# Mutating a minibinder against a Complex 1 LYR domain protein

The site posed a problem of mixed chemistry: a binder had to cover a strip of aromatic and aliphatic side chains while accommodating the arginines, lysines and glutamate along it. Burying nonpolar surface is generally favorable, whereas burying a charge without a partner is costly. The target was a Complex 1 LYR protein domain-containing protein from Astigmata, possibly a single domain of it, and the binder was a helical miniprotein of 89 residues.

Target sequence: MMVTPELGQLRRQVLALYKTLLYYGRDYPMGYTYFRDRCHRAFEKNKDETDPFQIAKHLSRGDFIIKELEALYRLKKYRYLKQKYYPEQQDEKSDTKQMMKKIERQK

Starting binder: DEEEEDEEAFEELFEEIESIDSDESFEEIAERLAELKGLSEEEIYEIFYAKAHELFFEFFDSDDERAAKILKVIRNIMRLLIVIRKMEQ

Modelled complex:
């Protein structure tokens, strides 16, 4: 199939999306190597797609994933900073009590 | 085998999470899910956090009908995570 100028432009956008995902994947909970390999497989699976509509759909889904990754990382980072700089206080949350209770039940 | 038991537990929750109406109290839902599964809110948080990440790749590769279901589940998980964080105050 011949490559049109529009298809070439869309493919450049796919490459930009791939690079952006790898940048955000550096903090992925299961590790960067795992995230990179999953991204690589997803993009390889779709690398020969020539339908501009399908390519645009994948771009839109990728953009959504990036936004949600940012949101999830902010939730995790906030929890970490709260525990690090504002340690549990006198009226500690119920999760501390539940954790102690869970440990007793597991024994 | 512990991974298989965690997947079964999440699969049972998937339909409940998908069915959550945007008008429902996410605070009450988070408390009910923790109580129903015999898990702490922290344990529910960690499970949801991990599953949201796994759903991203399935969302990307799915057909439109399944992707719409997964999208709704991801959005509901994000709201539950926010509520659980607030309940820790």
């Amino acid at each position: 199939m011949m490559v049109t100028p529009e298809l070439g432009q869309l493919r450049r956008q796919v490459l930009a999306l791939y690079k952006t995902l790898l940048y955000y994947g550096r903090d992925y909970p299961m590790g960067y190597t795992y995230f990179r390999d999953r991204c690589h497989r997803a993009f390889e699976k779709n690398k020969d797609e020539t339908d501009p509509f399908q390519i645009a759909k994948h771009l839109s889904r990728g953009d959504f994933i990036i936004k949600e990754l940012e949101a999830l990382y902010r939730l995790k980072k906030y929890r970490y900073l709260k525990q690090k700089y504002y340690p549990e206080q006198q009226d500690e949350k119920s999760d501390t009590k539940q954790m102690m209770k869970k440990i007793e039940r597991q024994k | 085998d512990e991974e298989e038991e965690d997947e079964e537990a999440f699969e049972e929750l998937f339909e409940e999470i998908e069915s959550i109406d945007s008008d429902e109290s996410f605070e009450e839902i988070a408390e009910r899910l923790a109580e129903l599964k015999g898990l702490s809110e922290e344990e529910i948080y960690e499970i949801f956090y991990a599953k949201a990440h796994e759903l991203f790749f399935e969302f990307f590769d799915s057909d439109d009908e399944r992707a719409a279901k997964i999208l709704k589940v991801i959005r509901n998980i994000m709201r539950l995570l926010i509520v659980i964080r607030k309940m820790e105050q």

Nothing here was measured experimentally; all structures and effects on binding were predicted by computation. Each mutant was made from the baseline, the best design up to that point, and compared with it. Mutations always refer to the binder.

1. H53L+E88A+Q89D. H53, in helix 3, lay against target Y28, P29 and L72. Near the binder's end, E88 formed a salt bridge with target R79, and Q89 grazed target K82. Predicted affinity fell, and the mutant could not be placed reliably. Losing the histidine ring or the salt bridge may have been responsible, but their effects were not separated.

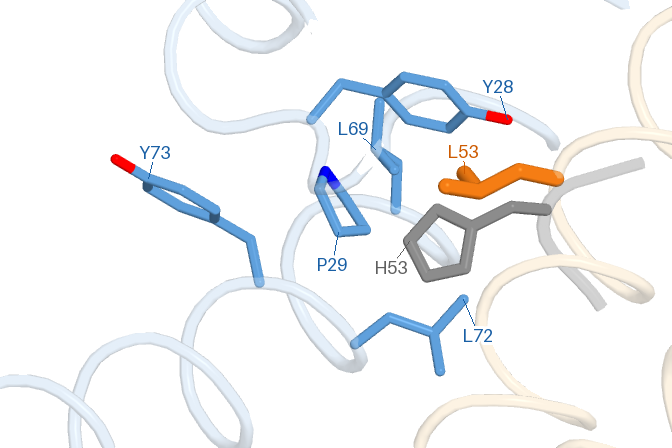
H53L near target Y28, P29, L69, L72 and Y73, with the old side chain gray, the new one orange and target residues blue. Only one of the repeated predictions is pictured each time, with dashes for its possible hydrogen bonds; the text counts only contacts that most of the models share.

2. F60T+D63Y+D64E. F60, in helix 3, packed against target A42, H58 and I65. Loop residue D63 brushed target R61, and D64, in helix 4, paired with target K57 and R61. This mutant was expected to be a much weaker binder. No dependable structure emerged, though threonine plausibly left much of the phenyl ring's space empty.

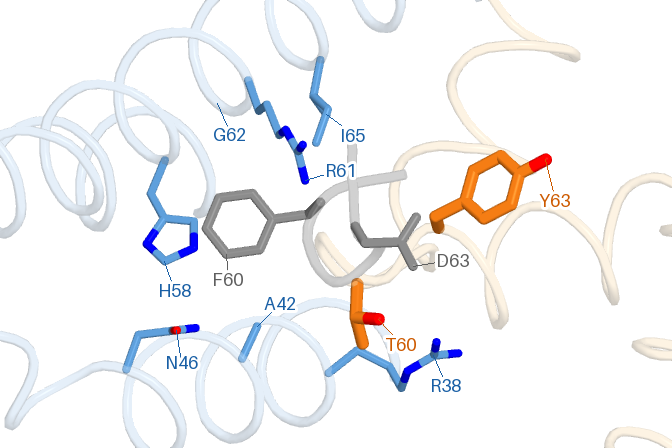
F60T+D63Y laid onto the baseline pose, near target A42, H58, R61 and I65.

3. S40H. This loop serine had no lasting contact with the target. The mutation was expected to hurt. The binding arrangement became uncertain, and the contacts offered no explanation.

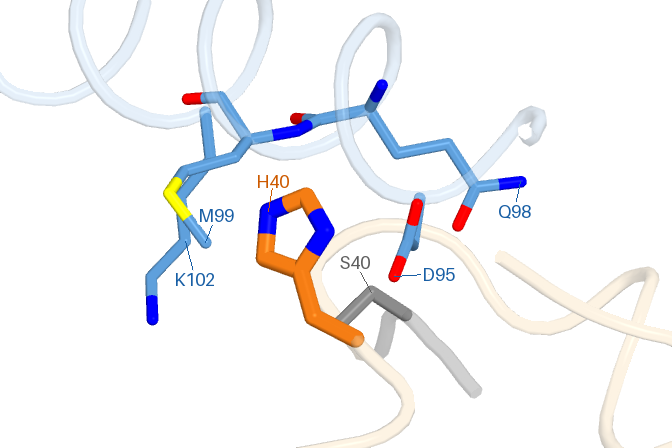
S40H laid onto the baseline pose, with target D95, Q98, M99 and K102.

4. F56L+A67N+Q89A. From helix 3, F56 reached target I65, E68, L69 and L72, while A67 in helix 4 and the terminal Q89 only skimmed target R61 and K82, respectively. The mutant was predicted to bind worse and had no clear pose. Leucine may have covered the nonpolar patch less fully than phenylalanine, although the other mutations could have contributed.

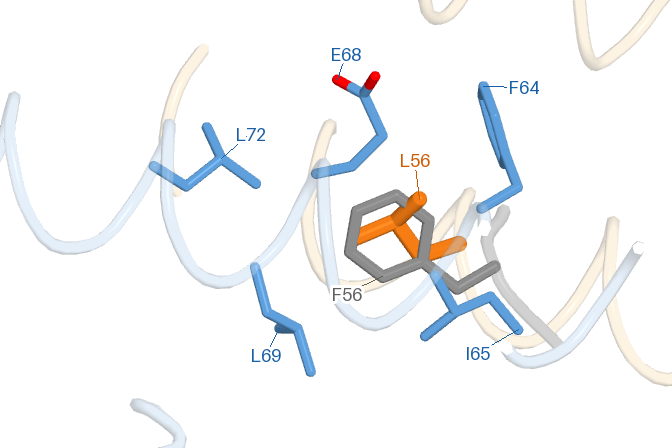
F56L beside target F64, I65, E68, L69 and L72.

5. I74A. I74, in helix 4, rested on the ring of target F64. Predicted affinity fell sharply, leaving no trustworthy model of the complex. Because this mutation came alone, it suggested that nonpolar bulk mattered here, either for covering target F64 or for supporting the binder's own fold.

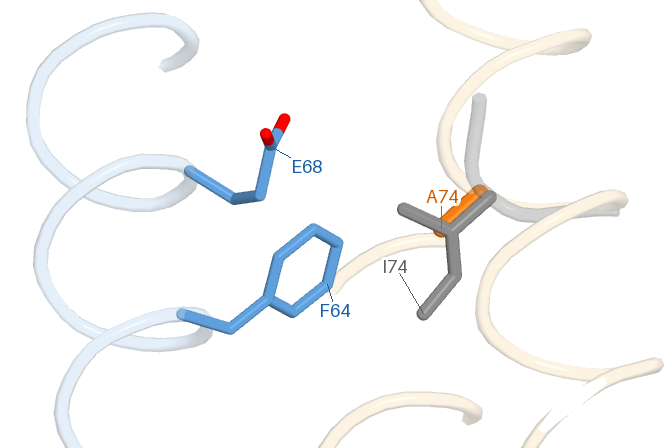
I74A laid onto the baseline pose, beside target F64 and E68.

6. E42R+F57W+E88D. E42 in helix 3 and E88 in helix 4 both formed salt bridges with target R79, and F57 in helix 3 sat against target F35, R38 and C39. The combination was expected to hurt, and its contacts could not be established. Repulsion between arginines, an oversized indole and the shorter reach of aspartate were all possible causes.

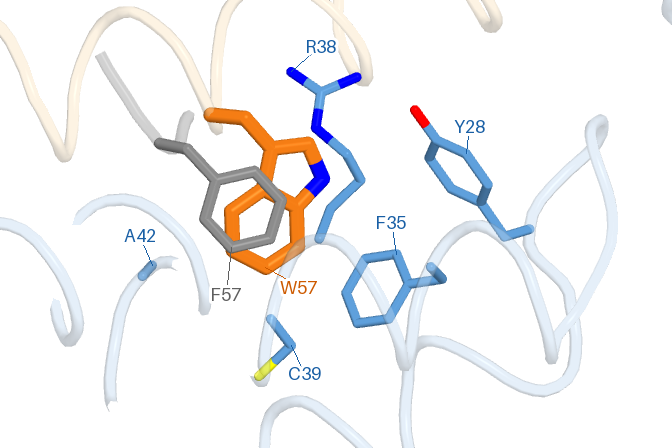
F57W among target Y28, F35, R38, C39 and A42.

7. F60N. Besides packing against target A42, H58 and I65, F60 made a hydrogen bond from its backbone to target R61. The mutant was predicted to bind far worse, with no reliable placement. Asparagine still offered the backbone group, so the likely loss was the large hydrophobic side chain, consistent with the mutant containing F60T.

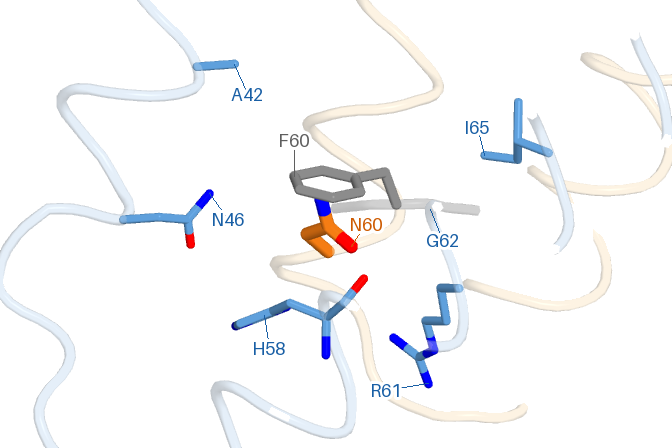
F60N near target A42, N46, H58, R61, G62 and I65.

8. Y45F. Y45, in helix 3, leaned on target R79. Predicted affinity rose, and this mutant replaced the starting design as the baseline. F45 kept that contact and also reached target L75. Elsewhere, binder H53 gained packing with target Y73, and binder Q89 a hydrogen bond to target Y78. Removing the hydroxyl probably let the ring settle more comfortably against the leucine.

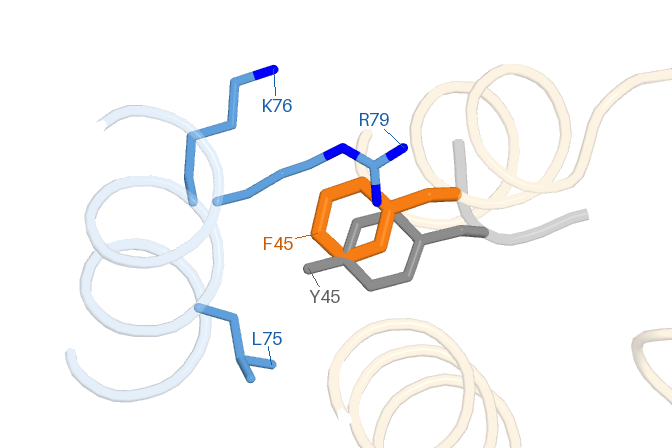
Y45F beside target L75, K76 and R79.

9. E54D+F59V+L81F. In helix 3, E54 touched target M30 and F59 covered target R61, F64 and I65. In helix 4, L81 had only glancing contact with target L72 and L75. A much weaker binder was expected, and its pose was unresolved. Valine is smaller than phenylalanine and less suited to a helix, which may have mattered, but F59V was not tested alone.

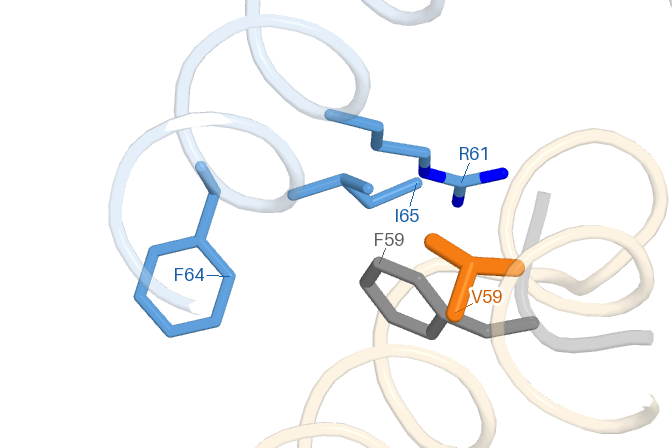
F59V beside target R61, F64 and I65.

10. E46D+Y49F+R75L. In helix 3, E46 paired with target K76 and Y49 lay against target P29, L72 and K76. R75, in helix 4, just reached target F64. Together the mutations were expected to hurt badly. Yet D46 kept the salt bridge, F49 kept the packing, L75 settled on target F64, and binder F45 gained contact with target K76. These contacts did not explain the loss, a reminder that a plausible interface can accompany a poor prediction.

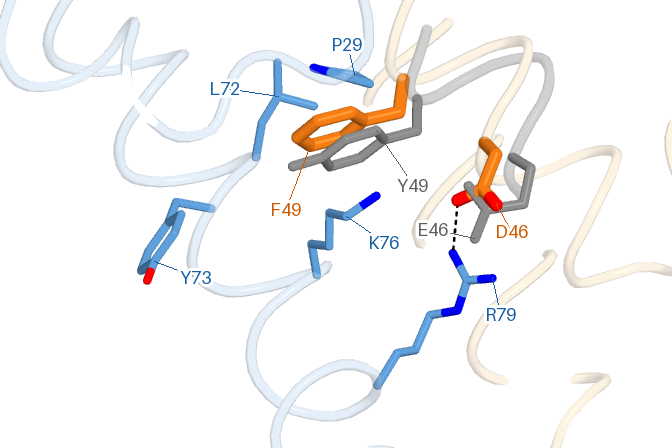
E46D+Y49F with target P29, L72, Y73, K76 and R79.

11. F45W+Y49V+D63W. F45 contacted target L75 and R79, Y49 spanned target P29, L72 and K76, and D63 lightly met target R61. Predicted affinity fell steeply, and no convincing complex was found. Valine may have been too short to replace tyrosine, or either tryptophan too bulky.

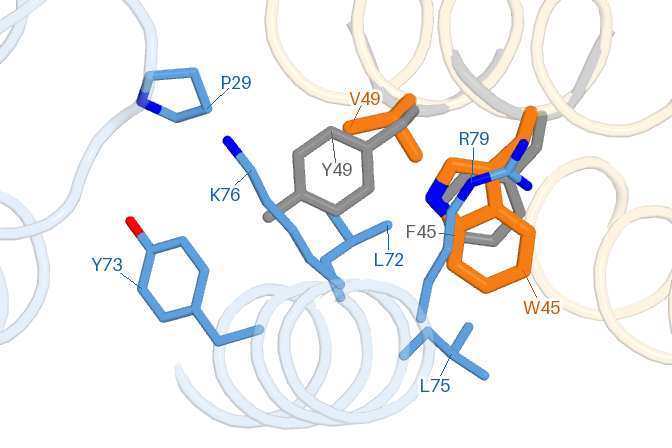
F45W+Y49V near target P29, L72, L75, K76 and R79.

12. E46Q+F57P+Q89E. E46 formed its salt bridge with target K76, F57 nestled among target Y28, F35, R38 and C39, and Q89 hydrogen-bonded to target Y78. The mutant was predicted to bind much worse, and its position remained uncertain. Proline, which lacks a backbone amide hydrogen, probably disturbed helix 3, while glutamine removed a charge. Neither effect was isolated.

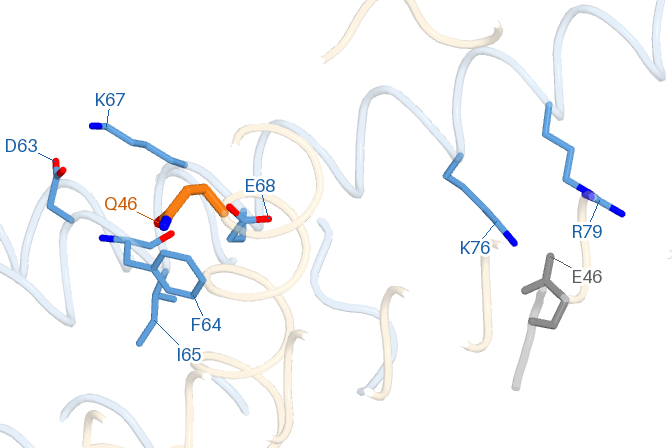
E46Q laid onto the baseline pose, with target residues including K76 and R79.

13. F60E+A67W+E88D. F60 was surrounded by target A42, H58, R61, G62 and I65. A67 grazed target R61, and E88 interacted with target R79 and K82. This was expected to be a far weaker binder, without a well-defined pose. As with threonine and asparagine, a polar replacement for F60 was a likely cause, even with a target arginine nearby.

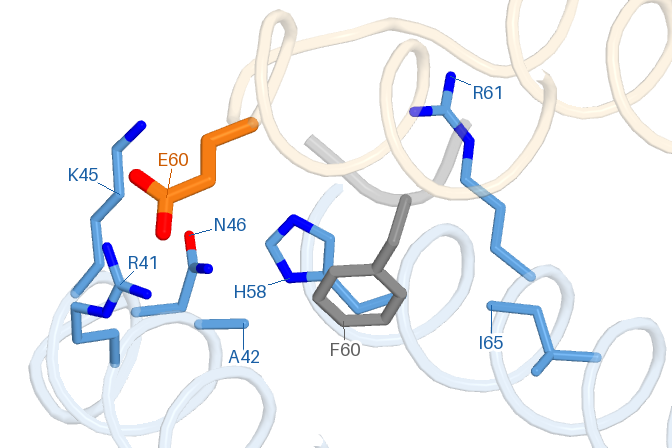
F60E laid onto the baseline pose, near target A42, K45, H58, R61 and I65.

14. E43V+A50Y+F59Y. All lay in helix 3, where E43 and A50 had no persistent target contact and F59 covered target R61, F64 and I65. The mutant was predicted to bind better and became the baseline. Y50 reached target P29 and M30, Y59 preserved the old contacts, and V43 stayed unengaged, while binder Q89 lost its hydrogen bond to target Y78. Added coverage of the target loop was a plausible reason, though no single mutation could be credited.

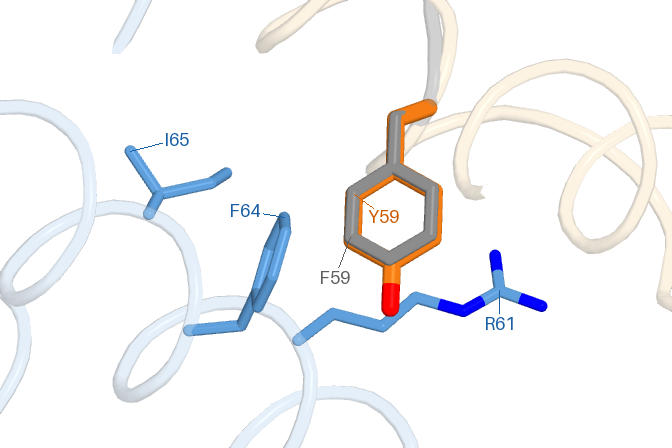
F59Y beside target R61, F64 and I65, with the old binder laid onto the new pose.

15. S40V. The loop serine still lacked a regular partner on the target. Predicted affinity was essentially unchanged, so the baseline was kept. V40 touched target T96, apparently to little benefit. Given the earlier histidine result, this position seemed to tolerate a compact side chain better than a larger ring.

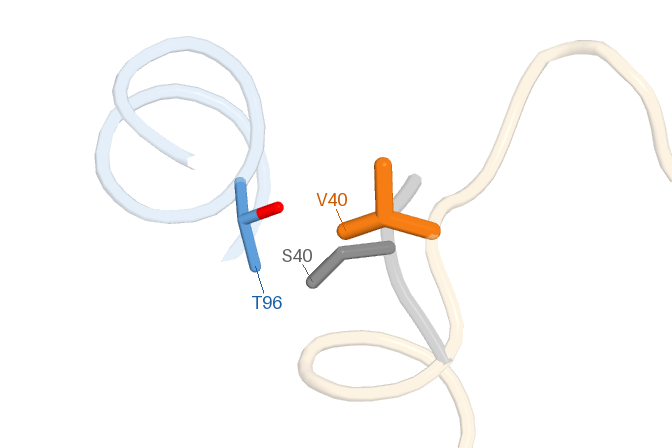
S40V beside target T96, with the old binder laid onto the new pose.

16. L36E+D61E+M78R. L36, in helix 2, had no stable target contact, and D61, in helix 3, brushed target A42, K45 and R61. M78, in helix 4, packed against target A71 and L72. The mutant was expected to be a stronger binder and became the baseline. E61 formed a salt bridge with target R38, and R78 with target E68, which binder I74 now also touched. E36 remained unengaged. The binder lost the E42 salt bridge to target R79, along with packing of A52 on target L72 and H53 on target Y73. The new charge pairs may have outweighed those losses, although the mutations were assessed only together.

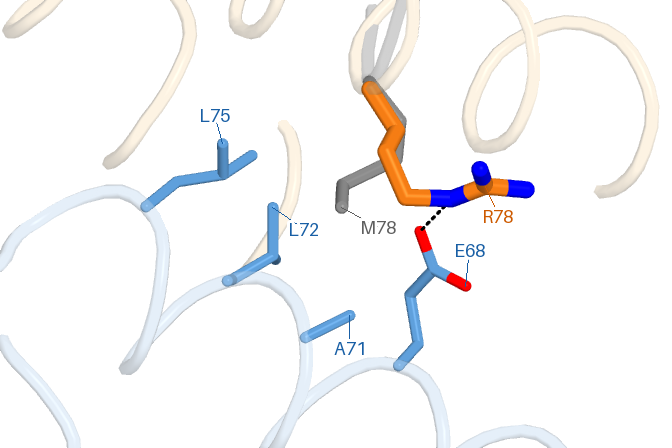
M78R near target E68, A71, L72 and L75.

The best design overall carried L36E+E43V+Y45F+A50Y+F59Y+D61E+M78R. It was predicted to bind far better than the starting design, and its interface was modelled with confidence.

Final binder: DEEEEDEEAFEELFEEIESIDSDESFEEIAERLAEEKGLSEEVIFEIFYYKAHELFFEYFESDDERAAKILKVIRNIRRLLIVIRKMEQ

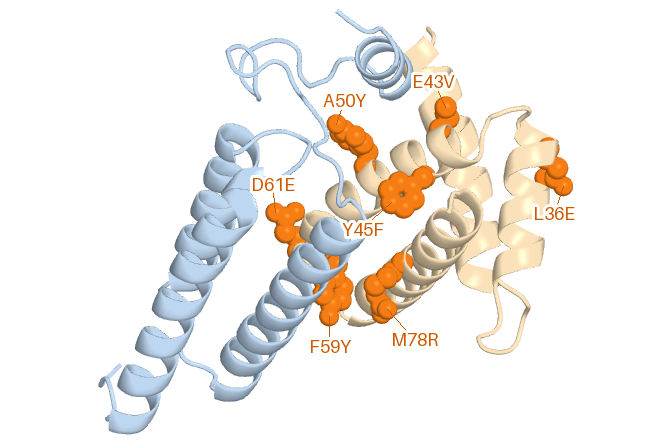
The whole final complex, with the target pale blue, the binder pale orange and side chains that differ from the start as orange spheres.

The predictions favored a binder with an aromatic face along helix 3, supported by nonpolar residues in helix 4. Single mutations gave the clearest guidance: a large hydrophobic residue at binder position 60, nonpolar bulk at 74 against target F64, and phenylalanine over tyrosine at 45. Combined mutations suggested, less firmly, keeping binder Y49, H53, F56, F57 and a ring at 59, and adding tyrosine at 50 over target P29 and M30.

Around that core, the favored design paired charges: binder E46 with target K76, binder E61 with target R38, binder D64 with target K57 and R61, and binder R78 with target E68. The predictions argued against polar residues at binder position 60, alanine at 74 and histidine at 40, and more tentatively against shrinking the other core rings or putting proline in helix 3.